# Editing a nanobody against a Bacteroidota response regulator

## The starting design

The starting design was a nanobody (VHH) modelled against the strands, loops and a neighbouring helix of a response regulator transcription factor from Bacteroidota. All structures and binding effects described here were computed, not measured.

Target sequence: MKILLLEGDPRTATIIKNSLAEHAYDVTHLTEGTLDETVATSKNFDLVILDIVLPHISGLELCKRIRKEKIKLKILILSALSGVEDRVKGLNCGADDYLGKPFHFSELLARIRALTRKFDEDEEAEQSSSVISLADLTLDVQFKTVTRAGKVIPLTLKEFKLLSTLLYNKNRVLSREHIAKEVWGHCLENQTNLIDVYINYLRTKIDRGFSKQLIYTMIGAGYVIKD

Starting nanobody: EVKLVESGGGLVQPGGSLRLSCAASGRISGFYSTGWYRQTPGKQRDLVAGIISSGGTIYGDSVKGRFTISRDNTKNTVYLQMNSLKPEDTAVYYCAALELGGGPFEIKGYWGQGTQVTVSS

Predicted starting complex, target first:
Amino acid sequence: MKILLLEGDPRTATIIKNSLAEHAYDVTHLTEGTLDETVATSKNFDLVILDIVLPHISGLELCKRIRKEKIKLKILILSALSGVEDRVKGLNCGADDYLGKPFHFSELLARIRALTRKFDEDEEAEQSSSVISLADLTLDVQFKTVTRAGKVIPLTLKEFKLLSTLLYNKNRVLSREHIAKEVWGHCLENQTNLIDVYINYLRTKIDRGFSKQLIYTMIGAGYVIKD
Amino acid sequence: EVKLVESGGGLVQPGGSLRLSCAASGRISGFYSTGWYRQTPGKQRDLVAGIISSGGTIYGDSVKGRFTISRDNTKNTVYLQMNSLKPEDTAVYYCAALELGGGPFEIKGYWGQGTQVTVSS
């Protein structure tokens, strides 16, 4: 497991790097470079941990750029900005998770393990054909591709996991609690609007601009994908 | 502004039928989803049946095959036909609807005040 760390405070970076190294993670702390150079470097890693506020580049622009280039990379944002709106902004750039400062190292480690565990689960599921369809929406679990009305729809890993969870349970309303467990691996008691944010990301990508909406909210009950 | 008014509740014997109506002061066909919910004392509201903008229907496992949700866009009314009623169906039944606001992320929800359904001999 190779981790790229982008943290502007050298004391914080040293603590994170040394602590993760004690847990057998291979951490590279990058302190300089252009946005283009940093995007290219990130291709060699499995996870990037980045602060939104960096002295030499925009962490948000880096996150957006990694997703635009379809780099298969998990992104954990680490930031002193802890409000709901700031979490939404961080996740809007395509990050997989967000951790506010100050944090306990055990919380950082738990989030890293949750992000990497879901990758291993996806590999174990690849052994047979697993194309899931609903109307003109098709999801291929093996190749992690999604099409809507013949158009390829690029999704982040989290968006893909959410869509696949809905499709495996198509025509059934899933509670926010169920979705949190399946997609994030834990209860999101103090981040109750996060699921709503990701549902809206999916709607923007697979429902907006198409004649038929597939993802629906049932007030007080949760979400369903249905034709 | 949309207002939802439920009607058709009451007392019925086991095995009987009731038809609930939810009249809306807005275009139901413009709604994102509508549904019937029920609540027994001390418990959360559970979705009983839903109908989405495309006309597709959704049922809870305990009512599938016995209850039918339908919509009449000309009357702005959503119905729940309840057949083969059981004592465990006793609850307050609520109509609820969602409409899209000015953008795809702006969803506005409405709840009715509820109608009591009692199934007992």

Residues are numbered sequentially along each chain, not by an antibody scheme. The nanobody sat across the target's Y216, T217, M218 and I219. In CDR1, Y32 hydrogen-bonded to target R203, and S33 to the backbone of T217. In CDR2, I52 and S53 met target Y216, while I58 lay against V173, V224 and K226. CDR3 placed L98 on target T217 and I219, and F105 on N200. Framework residues Y37, L47 and W111 helped cover the target's M218 and I219.

Each candidate was made from the working design, the best so far, and compared with it.

## Y32S and S33E

This pair was inferior by the score and was dropped. Binder Y32 had touched target R203 and Y216, and S33 had bonded to the T217 backbone. The candidate had no reliable pose. Glutamate may have been too long and charged to replace serine there, but neither edit was tested alone.

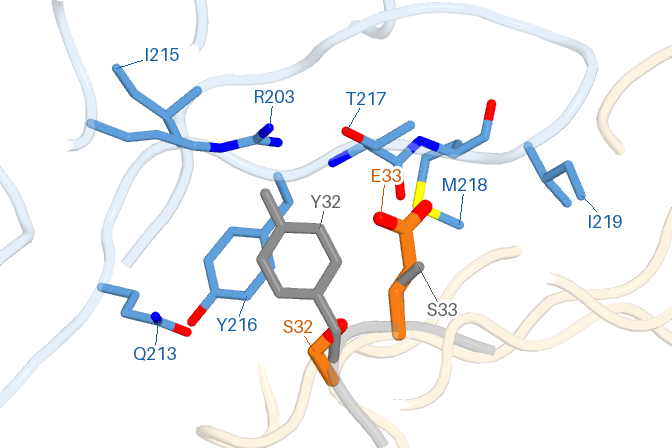
Y32S and S33E overlaid on the earlier pose, with old side chains gray, new ones orange and target residues, including R203, Y216 and T217, blue. These views use one predicted model apiece and draw its polar contacts as dashes; the text counts only contacts that most of the models share.

## F105V

F105V proved superior by the score and entered the working design. The CDR3 phenylalanine had rested on target N200, whereas valine made no lasting contact. The contacts did not explain the gain.

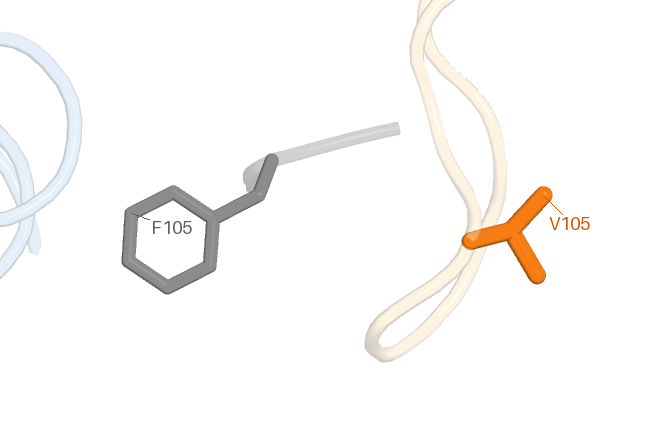
F105V, with the old binder overlaid on the new pose and no target residue close enough to draw.

## G56N and L100D

The score rated this candidate inferior, and it was set aside. G56 in CDR2 had only grazed target K226, as L100 in CDR3 had grazed Q213. Neither polar replacement could be placed with confidence, leaving the cause unclear.

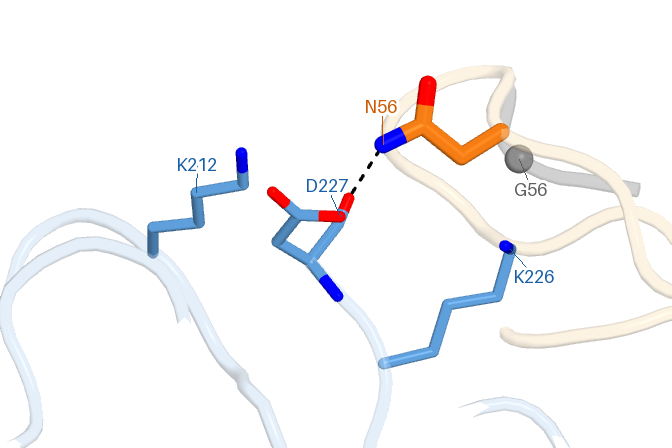
G56N near target K212, K226 and D227.

## Y32T and I52W

These edits were far inferior by the score and were discarded. Binder Y32 had bonded to target R203, and I52 had fitted against Y216 and K226. No dependable pose emerged. Tryptophan may have crowded the space that suited isoleucine, although Y32T could also have contributed.

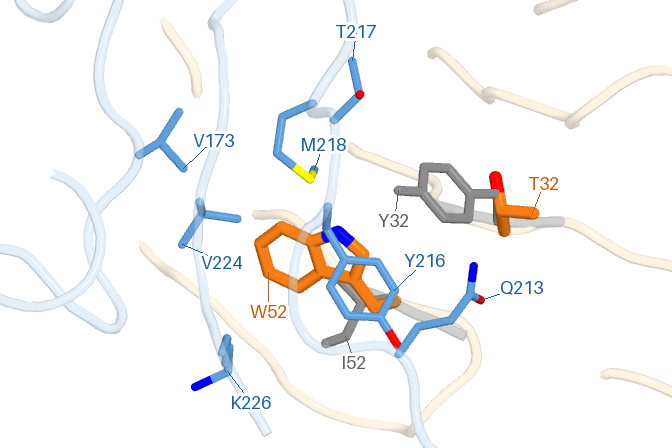
I52W and Y32T overlaid on the earlier pose near target Y216, M218 and K226.

## I58L and L100Y

The candidate was superior by the score, and both edits were kept. In CDR2, L58 retained isoleucine's contacts with target M218, V224 and K226, but exchanged V173 for N171. In CDR3, Y100 made no persistent contact where leucine had brushed target Q213. Leucine's different branching may have suited the largely nonpolar patch facing position 58, but the gain belonged to the pair.

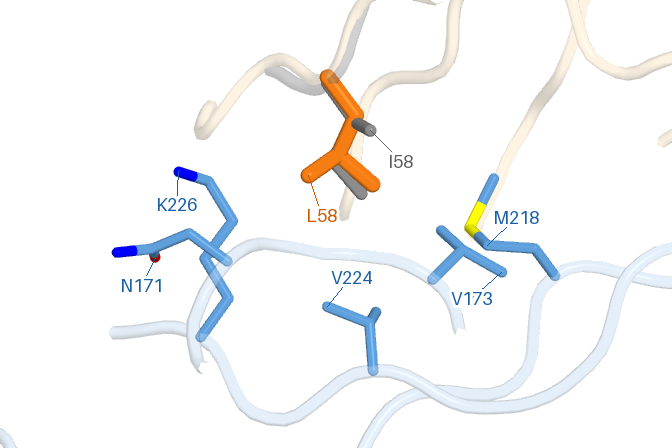
I58L among target N171, V173, M218, V224 and K226.

## I52D and L98I

By the score this pair was far inferior, so the working design stood. Binder I52 had lain against target Y216 and K226, and L98 against T217 and I219. The candidate found no convincing pose. Aspartate might in principle pair with lysine, but it also removed nonpolar surface beside the tyrosine ring, a plausible cost that could not be separated from L98I.

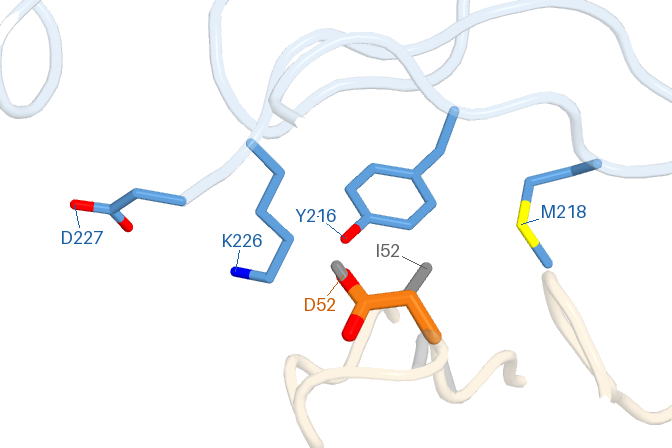
I52D overlaid on the earlier pose near target Y216 and K226.

## G35N

On its own, G35N was far inferior by the score and was rejected. This CDR1 glycine had just reached target M218, and asparagine left the pose uncertain. The light contact probably marked a place with little room for a side chain.

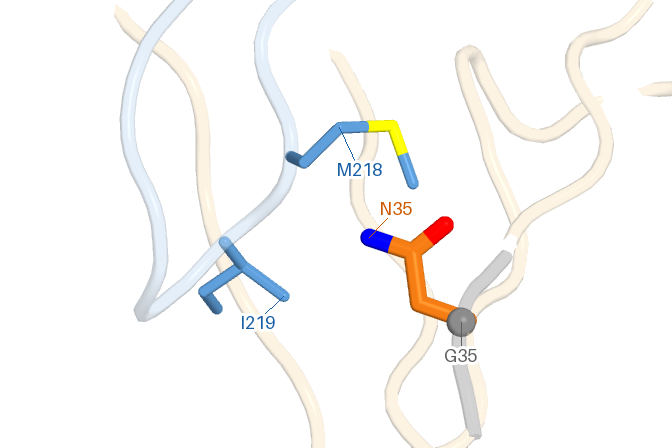
G35N overlaid on the earlier pose beside target M218 and I219.

## A96T

A96T also came out far inferior by the score and was not kept. Alanine, at the base of CDR3, had lightly touched target I219. With threonine there was no reliable pose, suggesting that even a modestly larger, more polar side chain fitted poorly there.

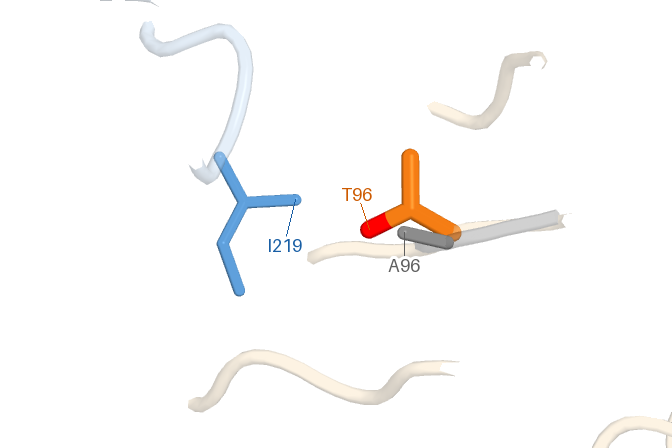
A96T overlaid on the earlier pose beside target I219.

## G35L, T57D, A96Y and I107Q

This combination was far inferior by the score and was abandoned. Binder G35, T57 and A96 had skimmed target M218, K226 and I219 respectively, while I107 had no stable contact. The candidate could not be placed confidently. Enlarging positions 35 and 96 again fitted the crowding explanation, without clearing the other edits.

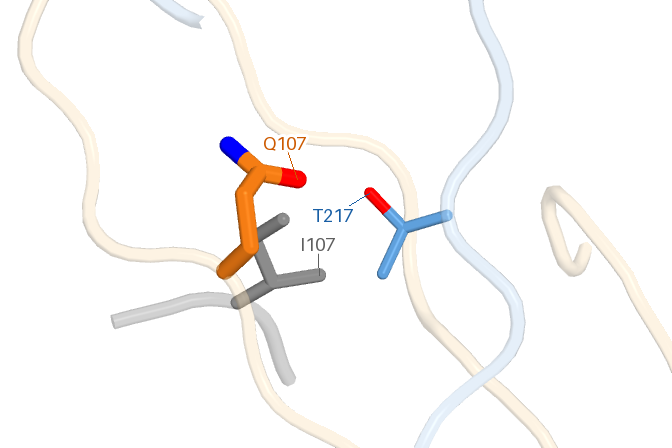
I107Q overlaid on the earlier pose near target T217.

## L98Y and V105K

The score judged these CDR3 edits far inferior, and neither was retained. Y98 kept leucine's contact with target T217 but lost I219, and K105, like valine, stayed unengaged. Binder Y32 also lost its hydrogen bonds to target R203 and the I215 backbone, along with its packing against T217. The larger ring at 98 may have disturbed the neighbouring loop.

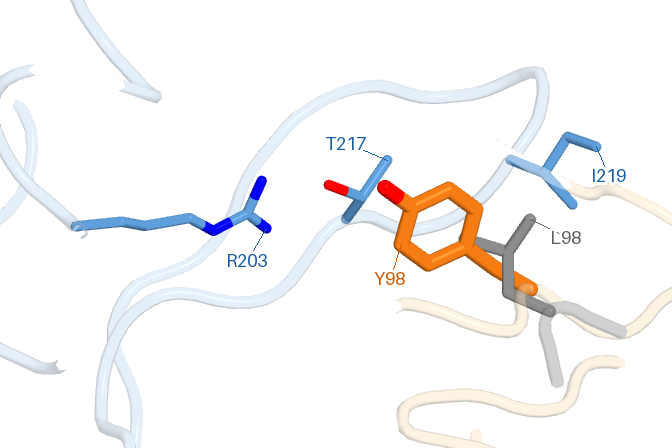
L98Y near target R203, T217 and I219.

## Y32W and T57I

This candidate was far inferior by the score and went no further. In the working design, Y32 bonded to target R203, Q213 and the backbones of I215 and T217, while T57 grazed K226. No trustworthy pose remained. Tryptophan is bulkier than tyrosine and lacks its hydroxyl, so it may have fitted this polar site poorly.

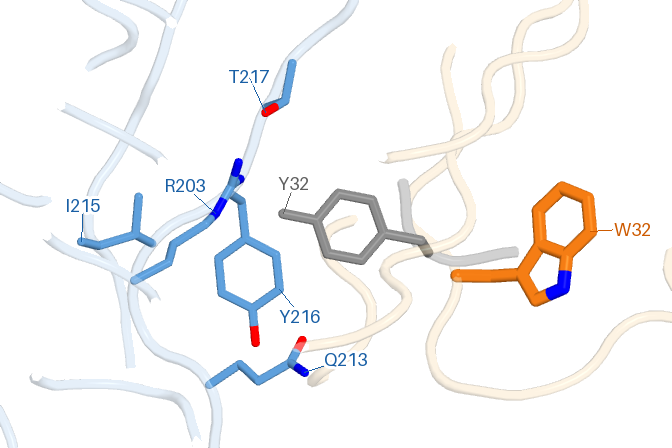
Y32W near target R203, Q213, Y216 and T217.

## Y32F, T34N, L58I and P104R

Together these were inferior by the score, leaving the working design unchanged. Lacking the hydroxyl, binder F32 held none of tyrosine's contacts. N34 brushed target M218 as threonine had, and I58 regained target V173 but lost N171 and M218. Where proline had grazed target N200, R104 reached D207 and Q213 and bonded to the backbones of F210 and S211. These additions apparently did not offset the losses.

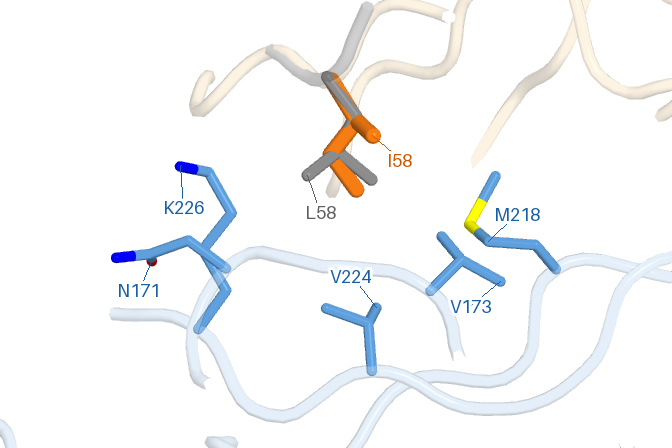
L58I among target N171, V173, M218, V224 and K226.

## T57R and G102W

The pair ranked far inferior by the score and was dropped. Binder T57 had lightly met target K226, and G102 in CDR3 had lain near N200, R203 and Q213. The new pose was uncertain. Tryptophan may have lacked room beside the helix, or arginine may have been repelled by K226.

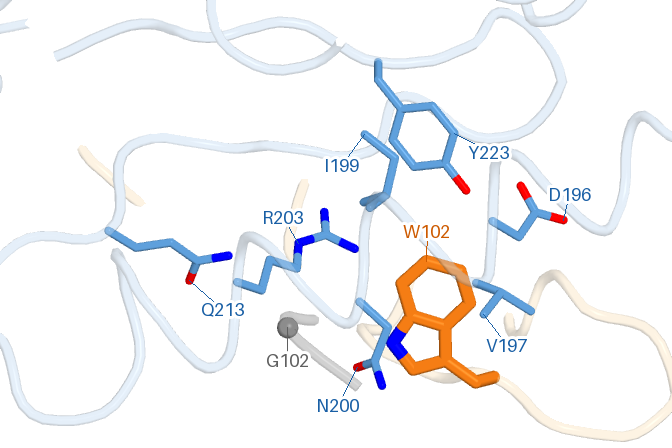
G102W overlaid on the earlier pose near target N200, R203 and Q213.

## Y32F, L58K, A97E and V105Y

This set was far inferior by the score and was discarded. It removed the hydrogen-bonding hydroxyl of binder Y32 and introduced charges at L58, which had covered target M218 and V224, and at A97, which had grazed I219. Binder V105 had held no regular contact. Charge near nonpolar surface was a plausible penalty, though no dependable pose was available to support it.

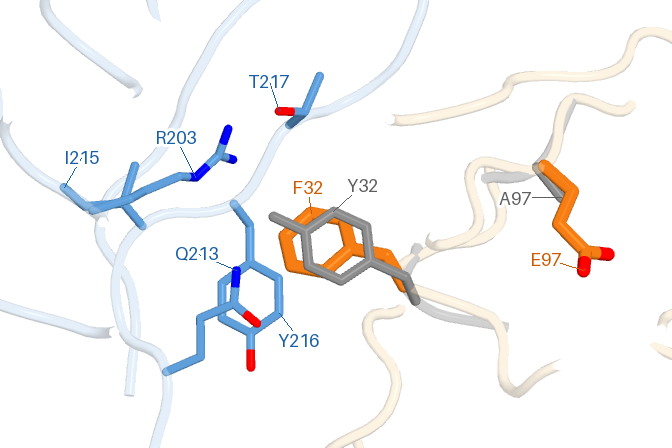
Y32F and A97E overlaid on the earlier pose, with target R203, Y216 and T217.

## G30S, Y32S, L98A and V105N

This candidate was superior by the score and became the working design. Binder S30, like glycine, stayed unengaged. S32 gave up tyrosine's hydrogen bonds and only brushed target Q213 and Y216. A98 kept target I219 but lost T217, and N105 gained contact with N200.

Meanwhile, binder Y100 formed hydrogen bonds to target R203 and Q213, former partners of Y32. Smaller side chains may have let CDR3 move in. Y32S had earlier been part of an inferior candidate, with S33E and without Y100, so the surrounding sequence appeared to matter.

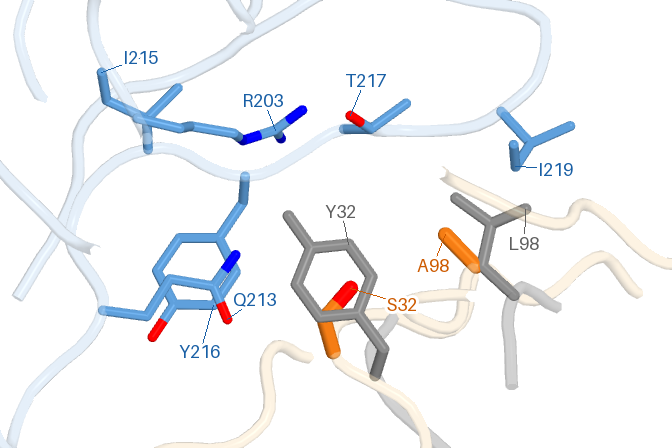
Y32S and L98A near target R203, Q213, Y216, T217 and I219.

## Y100G and P104G

The score found this pair superior, and both edits were kept. G100 lost tyrosine's bonds and merely grazed target Q213, while binder N105 left target N200. G104 lightly touched target N200, R203, T204 and R208, where proline had reached only R208. The binder backbone gained hydrogen bonds from G101 to target R203 and from G103 to R208. Glycine's flexibility may have allowed the loop to settle against these arginines.

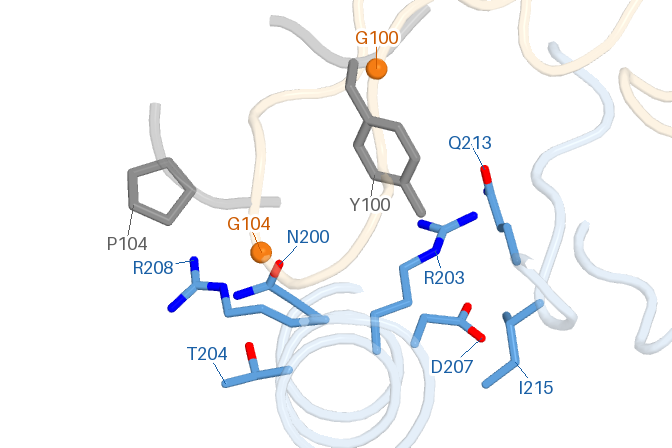
Y100G and P104G near target N200, R203, T204, R208 and Q213.

## The resulting design

The best design carried G30S, Y32S, I58L, L98A, L100G, P104G and F105N relative to the start. It was far superior to the starting design by the score, and its predicted interface was moderately confident.

Final nanobody: EVKLVESGGGLVQPGGSLRLSCAASGRISSFSSTGWYRQTPGKQRDLVAGIISSGGTLYGDSVKGRFTISRDNTKNTVYLQMNSLKPEDTAVYYCAAAEGGGGGNEIKGYWGQGTQVTVSS

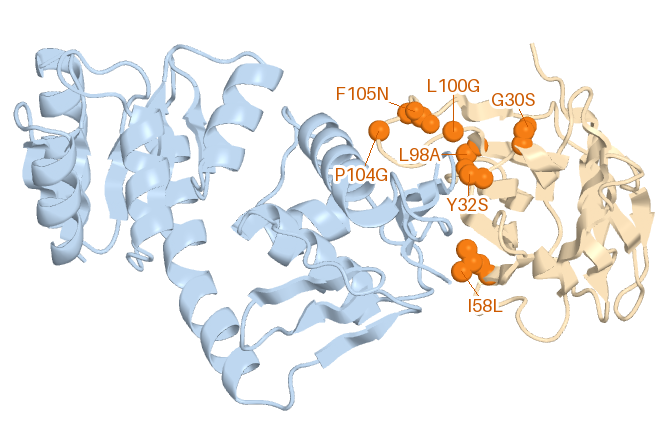
The final complex, with the target pale blue, the binder pale orange and side chains that differ from the start as orange spheres.

## What this target wants from a binder

The predictions favored nonpolar cover for the target's M218 and I219, supplied by binder Y37, L47, L58, A98 and W111, with S33 and Y37 hydrogen-bonding to the adjacent target backbone. Target Y216 was met by an aliphatic side chain at binder position 52 and small hydroxyl side chains at 32 and 53. Binder Y37, L47, S53 and W111 were never edited, so their importance rested on modelled contacts alone.

Target R203 had a hydrogen-bond partner in successive working designs: first binder Y32, then Y100, and finally the backbone of a glycine-rich CDR3 that also reached target R208. The predictions favored that last arrangement.

The clearest things to avoid were larger side chains at binder G35 and A96, each tested alone. Combined edits also argued, less firmly, against charge at binder positions 33, 52, 58 and 97, tryptophan at 32, and large rings at 52, 98 and 102.